The target is ribosome-binding factor A from an Alphaproteobacteria bacterium.

Target sequence: MKPDRNGPRRLRMGETVRHAMAGILARATFRDPDLQALDMVTVSEVVMSPDLKQATAFVSMMGRDDTDDTVAALNRAAGRIRGELGRMLDAKFTPRLRFQRDRSFEEADRIEALIRRNQHGS

Starting nanobody, numbered sequentially along its chain: QVQLQESGGGLVQPGGSLRLSCAASGSIFRFNLVGWYRQAPGKQREPVAISISASRTIYAEPVKGRFTISRDNAQNKVYLQMNSLKPEDTAVYYCWLFTRLTQEDSWGQGTQVTVSS

Predicted complex (target, then binder):
């Protein structure tokens, strides 16, 4: 079992893609009705594959129930977004993109609520 | 398939200290939530200390000021420093991780902490 030799590079590339992606999504205009609230989208992290050819972007929309629809629409638009990313990265490689819902904030909120309820429900 | 192994539990007198350690079989950088739960006999498992990010940590009220969670991403370890232990802290302590990629949690098998006079 080999350690991840590209660990530091994967982390740096993930942050580079995340920053560029946040800019693309902030400026993009799409006709897809499920992409009309992109100003509410946060790209919380981008995880690179070991070979750096694929990027998974984790997204959330604070206080909204339609996050799954937006994620599906982002995945439908992934090719266009990748094209924009490629121009920004000036790279020989532009990773393929996948978008996934980030449930970490939901889980953290649930844990905080559980702790507060126990404190007050005494 | 992250496997978790806790260590550092044991028997200690009230007022004493223990340091729990959790070793993970994979890189814990990919886990955005790491922490500790505990379960006392006859009670439900409850959160104790959860590290959300480098700067945000959640502690259960009874342990604030006494317990400190930390993580070492380079060594794939999570720690719980437990000071000023009380009999009410007696429980099985579980390491817990939430992996962003699978959006599922992972649990250790638990380590017994017993605080008795």
């Amino acid at each position: 079992m080999k350690p991840d030799r590209n660990g530091p590079r994967r982390l740096r590339m993930g942050e580079t893609v995340r920053h560029a992606m946040a800019g693309i999504l902030a400026r993009a205009t799409f006709r897809d009705p499920d992409l009309q609230a992109l100003d509410m989208v946060t790209v919380s992290e981008v995880v690179m594959s070991p070979d750096l050819k694929q990027a998974t972007a984790f997204v959330s929309m604070m206080g909204r129930d339609d996050t799954d629809d937006t994620v599906a629409a982002l995945n439908r638009a992934a090719g266009r977004i990748r094209g924009e990313l490629g121009r920004m990265l000036d790279a020989k490689f532009t990773p393929r993109l996948r978008f996934q819902r980030d449930r970490s904030f939901e889980e953290a909120d649930r844990i905080e609520a559980l702790i507060r309820r126990n404190q007050h429900g005494s | 398939q992250v496997q978790l192994q806790e260590s550092g539990g044991g028997l200690v007198q009230p007022g004493g200290s223990l340091r729990l350690s959790c070793a993970a079989s994979g890189s814990i950088f990919r886990f955005n939530l790491v922490g500790w739960y505990r379960q006392a006999p006859g009670k439900q498992r409850e959160p104790v200390a959860i590290s959300i990010s480098a700067s945000r940590t959640i502690y259960a009220e009874p342990v604030k000021g006494r317990f400190t969670i930390s993580r070492d991403n380079a060594q794939n370890k999570v720690y719980l420093q437990m000071n000023s232990l009380k009999p009410e802290d007696t429980a099985v302590y579980y390491c817990w991780l939430f992996t962003r990629l699978t959006q599922e949690d992972s649990w250790g098998q638990g380590t017994q902490v017993t605080v008795s006079s």

All structures and binding outcomes here are computational predictions, not experimental measurements.

The first round puts glutamate in place of Trp96, a binder CDR3 residue that rests against the target's Glu107 and Ile111. Carrying this substitution, the binder is predicted to interact far more weakly than the starting design, which remains the running best. No reliable pose emerges, but glutamate probably both uncovers a nonpolar surface and repels target Glu107.

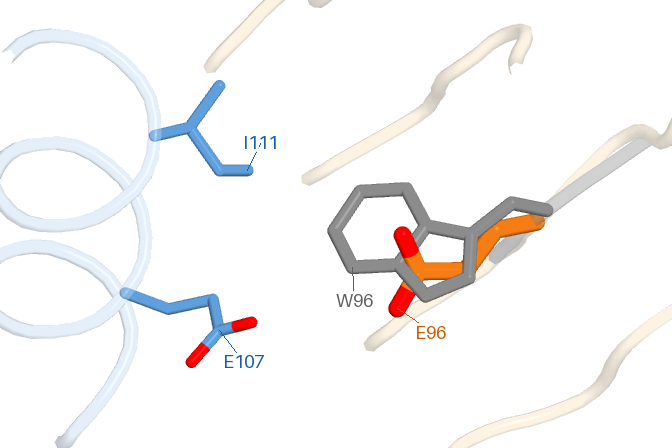
Glutamate (orange) in place of Trp96 (gray), laid onto the earlier pose beside target Glu107 and Ile111 (blue). Each close-up shows one of several predicted models, with close polar atoms joined by dashes; the text goes by what most predictions agree on, which may be fewer bonds.

The next round combines tyrosine in place of Ile52, arginine in place of Ile58 and phenylalanine in place of Arg100. Ile52 touches target Ala108, Ile58 meets target Glu112 and Ile115, and Arg100 lies against target Phe58 while pairing with target Asp102. The variant is predicted to be strongly affinity-lowering. It cannot be placed with confidence, so the removal of a salt bridge is only one possible cause.

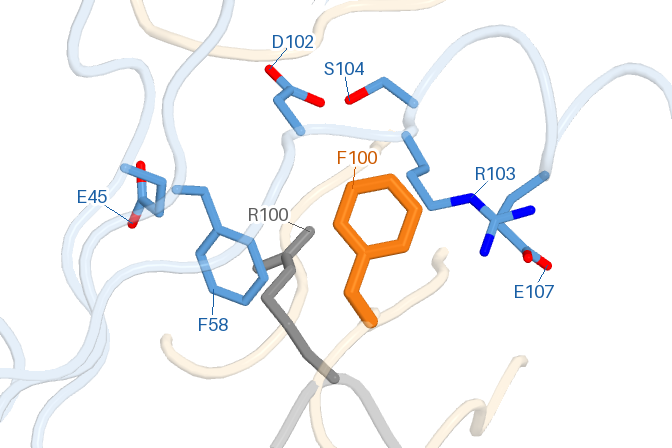
Phenylalanine in place of Arg100, with target residues including Glu45, Phe58 and Asp102.

Glycine in place of Phe29, glutamate in place of Asn32 and leucine in place of Ile52 follow. Phe29 grazes target Leu11, Asn32 has no stable partner, and Ile52 contacts target Ala108. The variant's modelled engagement likely remains steady, and it is not retained. Leu52 keeps the same partner and the other two make no lasting contact, which may explain the tolerance, although binder Pro47 loses touch with target Ile111.

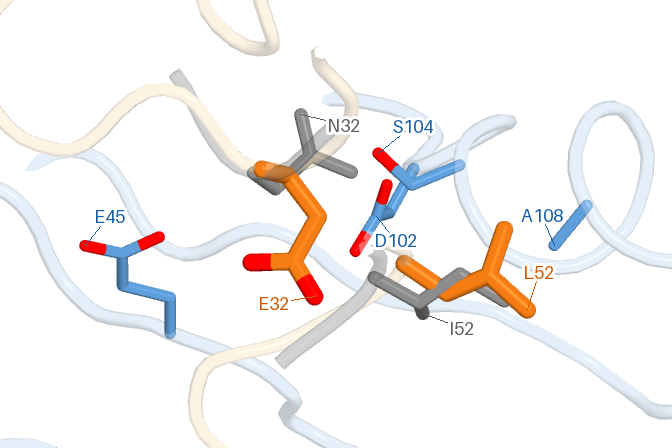
Leucine in place of Ile52 and glutamate in place of Asn32, with target Glu45, Asp102, Ser104 and Ala108.

The fourth round pairs leucine in place of Tyr59, which brushes target Ile115, with isoleucine in place of Phe98, which lies against target Arg103 and Glu107. As a result, predicted affinity is lost. No dependable pose is obtained. A smaller, branched side chain at position 98 may cover less of the target helix, but the two effects cannot be separated.

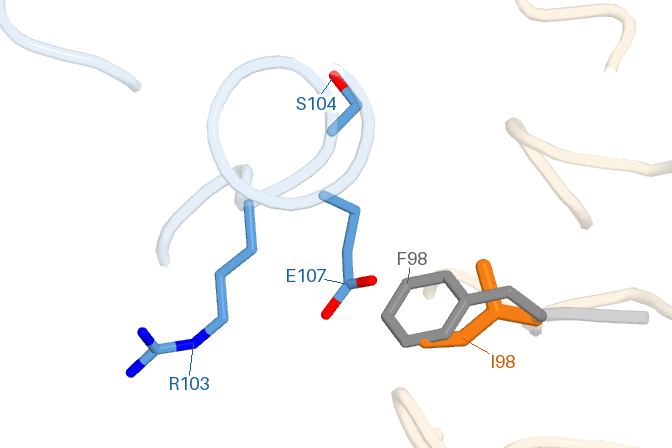
Isoleucine in place of Phe98, with target Arg103, Ser104 and Glu107.

Aspartate in place of Ile58 alters a CDR2 contact with target Glu112 and Ile115. The computed verdict is reduced binding. Although the bound arrangement is uncertain, a short carboxylate would plausibly suit neither the acidic neighbour nor the hydrophobic one.

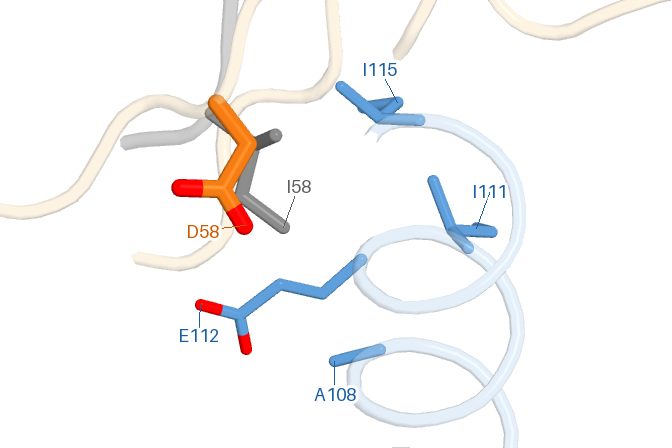
Aspartate in place of Ile58, with target Ala108, Ile111, Glu112 and Ile115.

The sixth round tries histidine in place of Ile52, the CDR2 residue touching target Ala108. Following this substitution, the complex shows improved predicted binding, and the variant becomes the running best. His52 hydrogen-bonds to target Ser104 and nestles against both it and target Phe105. Binder Leu33 and Arg56 now reach target Ala108, and Arg56 adds a salt bridge to target Asp109. A compact ring able to form hydrogen bonds seems to suit this partly polar site better than an aliphatic group.

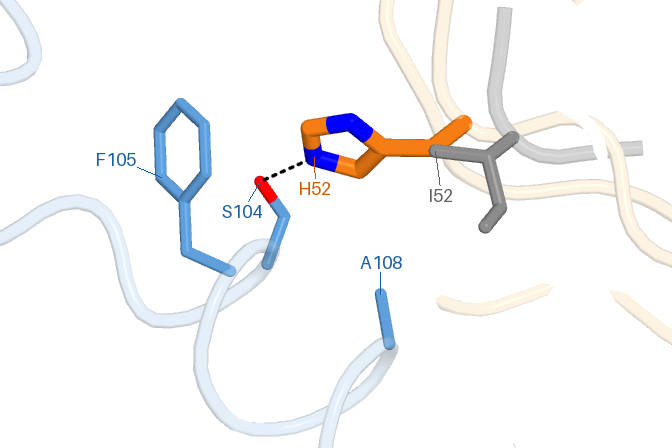
Histidine in place of Ile52, with target Ser104, Phe105 and Ala108.

Next come glutamine in place of Arg30 and proline in place of Leu33, both in CDR1. In the running best, Arg30 touches target Leu11 and pairs with target Glu45, while Leu33 spans target Ser104, Glu107 and Ala108. With both substitutions, the binder forms a weaker predicted interaction than the running best. Gln30 only skims Leu11, and Pro33 retains just Ser104. The missing charge pair, the reduced packing or proline's backbone constraint could each contribute.

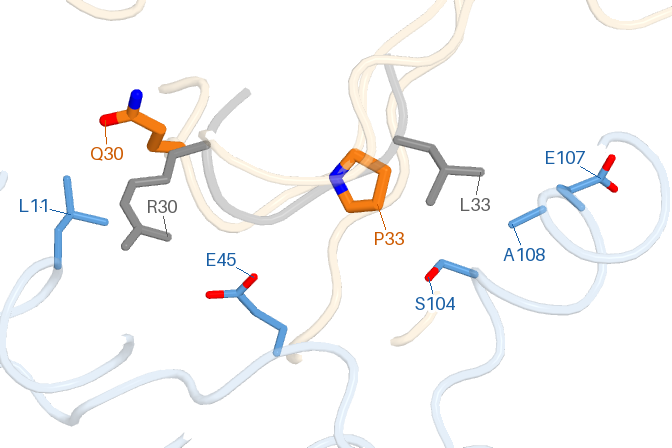
Proline in place of Leu33 and glutamine in place of Arg30, with target Leu11, Glu45, Ser104, Glu107 and Ala108.

The eighth round brings leucine in place of Ile28, proline in place of Leu33 and methionine in place of Gln103. Ile28 has no persistent partner, Leu33 sits on the target helix as before, and binder Gln103 hydrogen-bonds to target Arg103. The prediction classes the variant as sharply affinity-lowering and yields no trustworthy pose. Proline is common to this loss and the previous one, making it a suspect, though it is never tested alone.

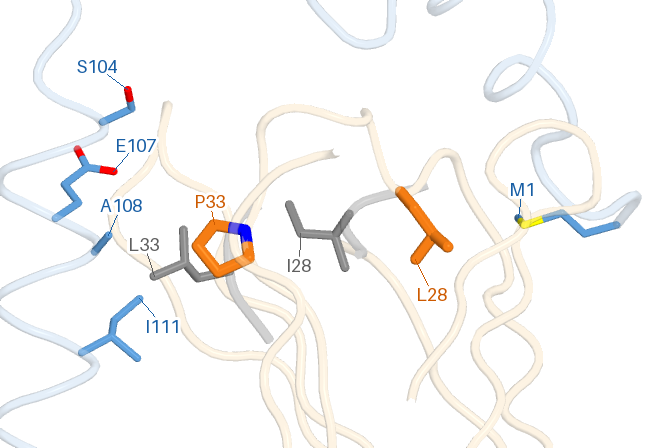
Proline in place of Leu33 and leucine in place of Ile28, with target residues including Ser104, Glu107 and Ala108.

Lysine in place of Arg30, tryptophan in place of Phe98 and methionine in place of Leu101 are then combined. Arg30 engages target Leu11 and Glu45, Phe98 covers target Arg103, Ser104 and Glu107, and Leu101 meets target Thr56 and Phe58. Predicted engagement likely holds level, leaving the running best unchanged. Trp98 keeps the same partners, while Met101 touches target Val47 and Phe58 and makes a backbone hydrogen bond to target Gln100. Lys30 gives up arginine's contacts and sits near the like-charged target Arg10, so gains and losses may cancel.

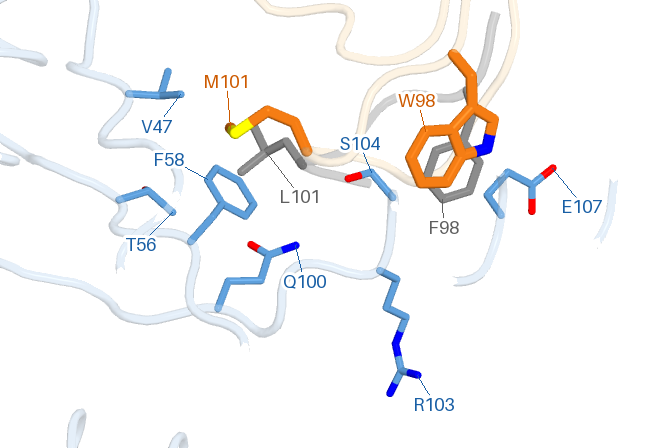
Tryptophan in place of Phe98 and methionine in place of Leu101, with target residues including Val47, Phe58, Gln100 and Arg103.

The tenth round places tyrosine in place of Phe31, whose ring lies on the target's strand residues Glu45 and Val47. Computed affinity falls as a result. Tyr31 holds no stable contact, and new packing of binder Asn32 on target Ser104 and binder Ala54 on target Phe105 does not compensate. The site may be unable to accommodate the added hydroxyl.

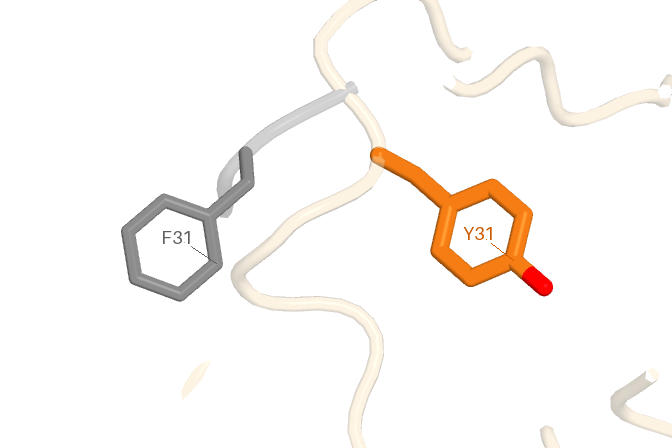
Tyrosine in place of Phe31, with the old binder laid onto the new pose.

Tryptophan in place of Phe98 now accompanies phenylalanine in place of Leu101. Phe98 faces the target's helical Arg103, Ser104 and Glu107, and Leu101 its strand residues Thr56 and Phe58. The verdict is improved predicted binding, and both substitutions are carried forward. Phe101 extends across target Val47, Thr56 and Phe58, with a backbone hydrogen bond to target Gln100. Trp98 preserves the existing contacts, while binder Trp96 leaves target Glu107. Broader aromatic coverage of the strands is a plausible explanation, though neither substitution is isolated here.

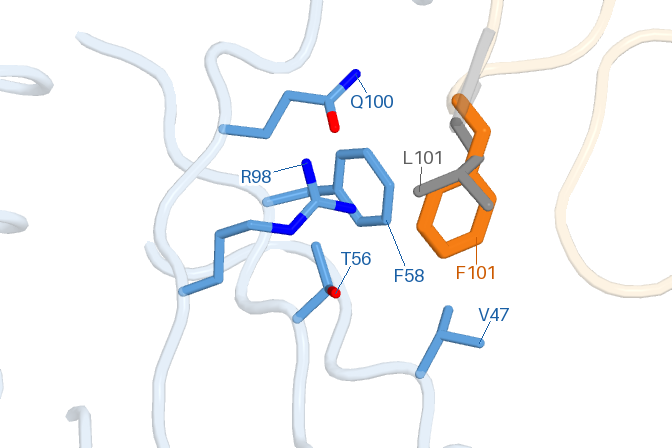
Phenylalanine in place of Leu101, with target Val47, Thr56, Phe58, Arg98 and Gln100.

The twelfth round introduces aspartate in place of Ser55, a CDR2 residue without a regular target partner. Afterwards, the modelled complex shows essentially unchanged binding, and serine stays. Asp55 is equally unengaged, which probably explains why its charge matters little.

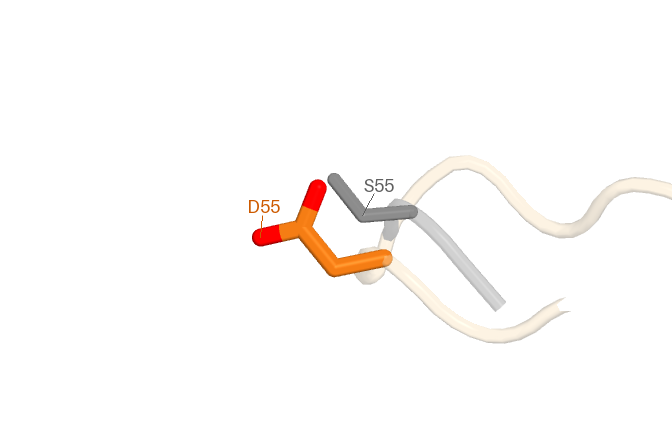
Aspartate in place of Ser55 on the binder.

The following round joins phenylalanine in place of Ile28, isoleucine in place of Leu33 and aspartate in place of Thr99. Of the old residues, only Leu33 consistently touches the target, at Ser104 and Glu107. Carrying all three, the binder forms a stronger predicted interaction than the running best and replaces it. Phe28 reaches target Val47, Ile33 keeps leucine's partners, and Asp99 makes no lasting contact. Binder Arg100 gains a salt bridge to target Glu45 and loses its packing against target Asp102. The new aromatic contact may help, but the credit belongs to the set.

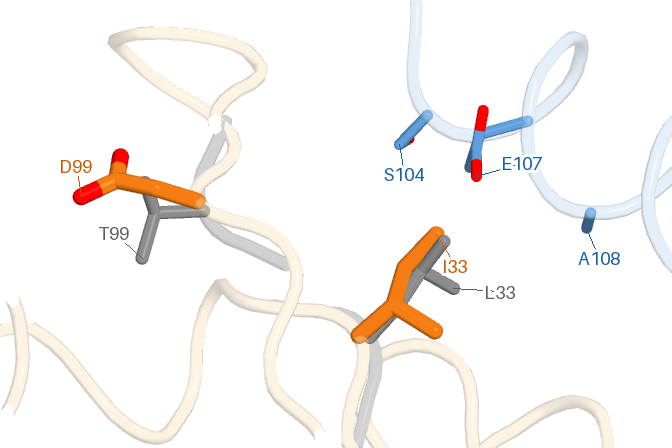
Isoleucine in place of Leu33 and aspartate in place of Thr99, with target Ser104, Glu107 and Ala108.

Aspartate in place of Gly26 changes a CDR1 position with no sustained target contact. This variant is computed to be affinity-preserving and is not adopted. Asp26 finds no partner either. The bridge between binder Arg100 and target Glu45 disappears, suggesting that it contributes little.

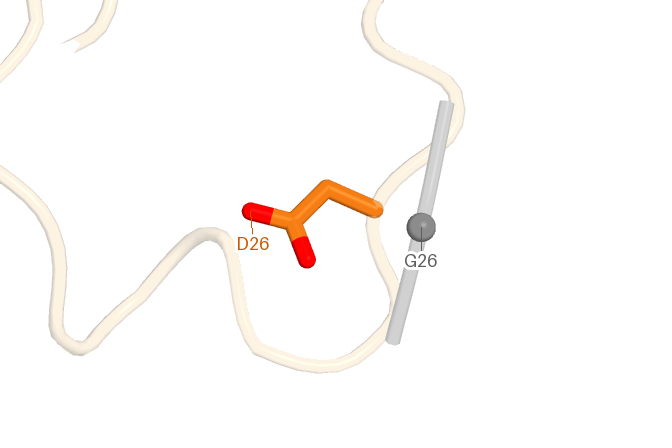
Aspartate in place of Gly26 on the binder.

The fifteenth round puts threonine in place of Phe101, the ring covering target Val47, Thr56 and Phe58. The variant's modelled engagement likely fades. Thr101 keeps the backbone hydrogen bond to target Gln100 but none of the packing, and binder Phe28 also loses target Val47. New salt bridges from binder Arg30 to target Glu15 and Glu45 do not make up the difference, which suggests that these strands need a large nonpolar partner.

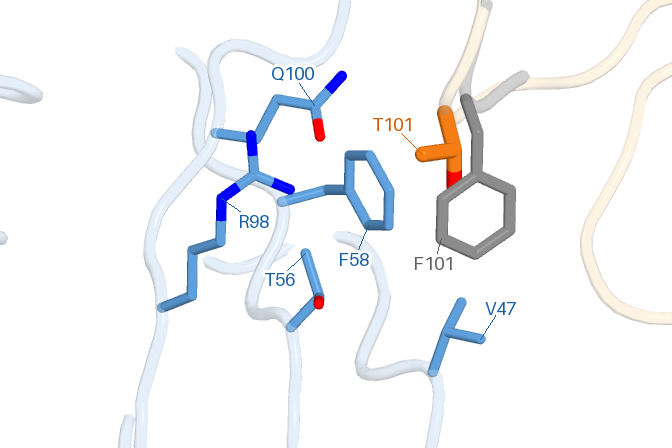
Threonine in place of Phe101, with target Val47, Thr56, Phe58, Arg98 and Gln100.

Another round combines isoleucine in place of Phe28, leucine in place of Phe31 and phenylalanine in place of Trp98. Phe28 touches target Val47, Phe31 target Glu45 and Val47, and Trp98 target Arg103, Ser104 and Glu107. The result is a large loss of predicted affinity. Ile28 disengages, Leu31 keeps its partners, and Phe98 misses Ser104, while binder Phe101 slips from target Thr56. Shrinking three aromatic side chains together probably loosens the fit, though their individual shares are unknown.

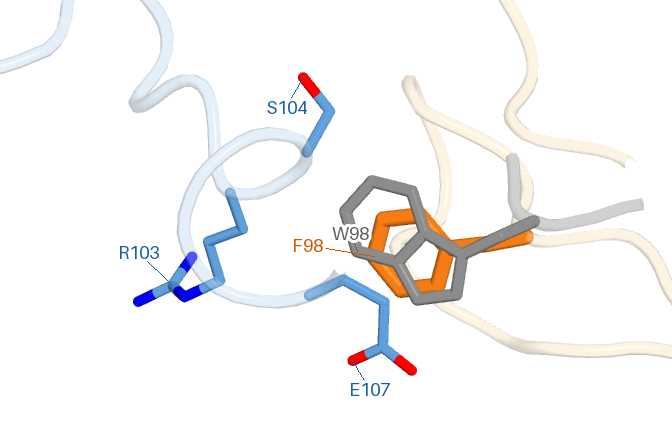
Phenylalanine in place of Trp98, with target Arg103, Ser104 and Glu107.

The best design overall comes from the thirteenth round. It differs from the start at Phe28, Ile33, His52, Trp98, Asp99 and Phe101, has a confidently modelled interface, and is predicted to bind far better.

Final sequence: QVQLQESGGGLVQPGGSLRLSCAASGSFFRFNIVGWYRQAPGKQREPVAISHSASRTIYAEPVKGRFTISRDNAQNKVYLQMNSLKPEDTAVYYCWLWDRFTQEDSWGQGTQVTVSS

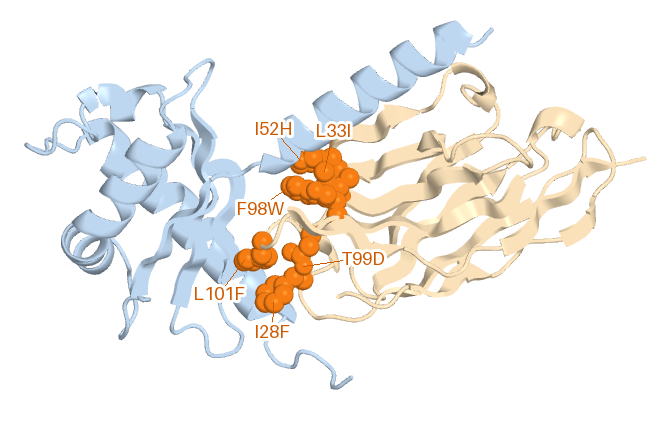
The final complex, with the target pale blue, the binder pale orange and side chains that differ from the start as orange spheres.

Against the target's strands, the predictions favor aromatic coverage: binder Phe28, Phe31 and Phe101 converge on target Val47, with Phe101 extending over target Thr56 and Phe58. Nearby, binder Arg100 supplies a positive charge for target Asp102. Along the target helix, they favor a hydrogen-bonding histidine at binder position 52, an aliphatic residue at 33 and large aromatics at 96 and 98. Nonpolar binder Pro47, Ile50 and Ile58 continue this packing, and binder Arg56 complements target Asp109 and Glu112, although positions 47, 50 and 56 are never varied.

The predictions disfavor acids at binder positions 58 and 96, beside the target's glutamates, as well as tyrosine at 31, a small polar residue at 101 and, less certainly, proline at 33. Acids at the noncontacting positions 26 and 55 are tolerated but bring no predicted gain.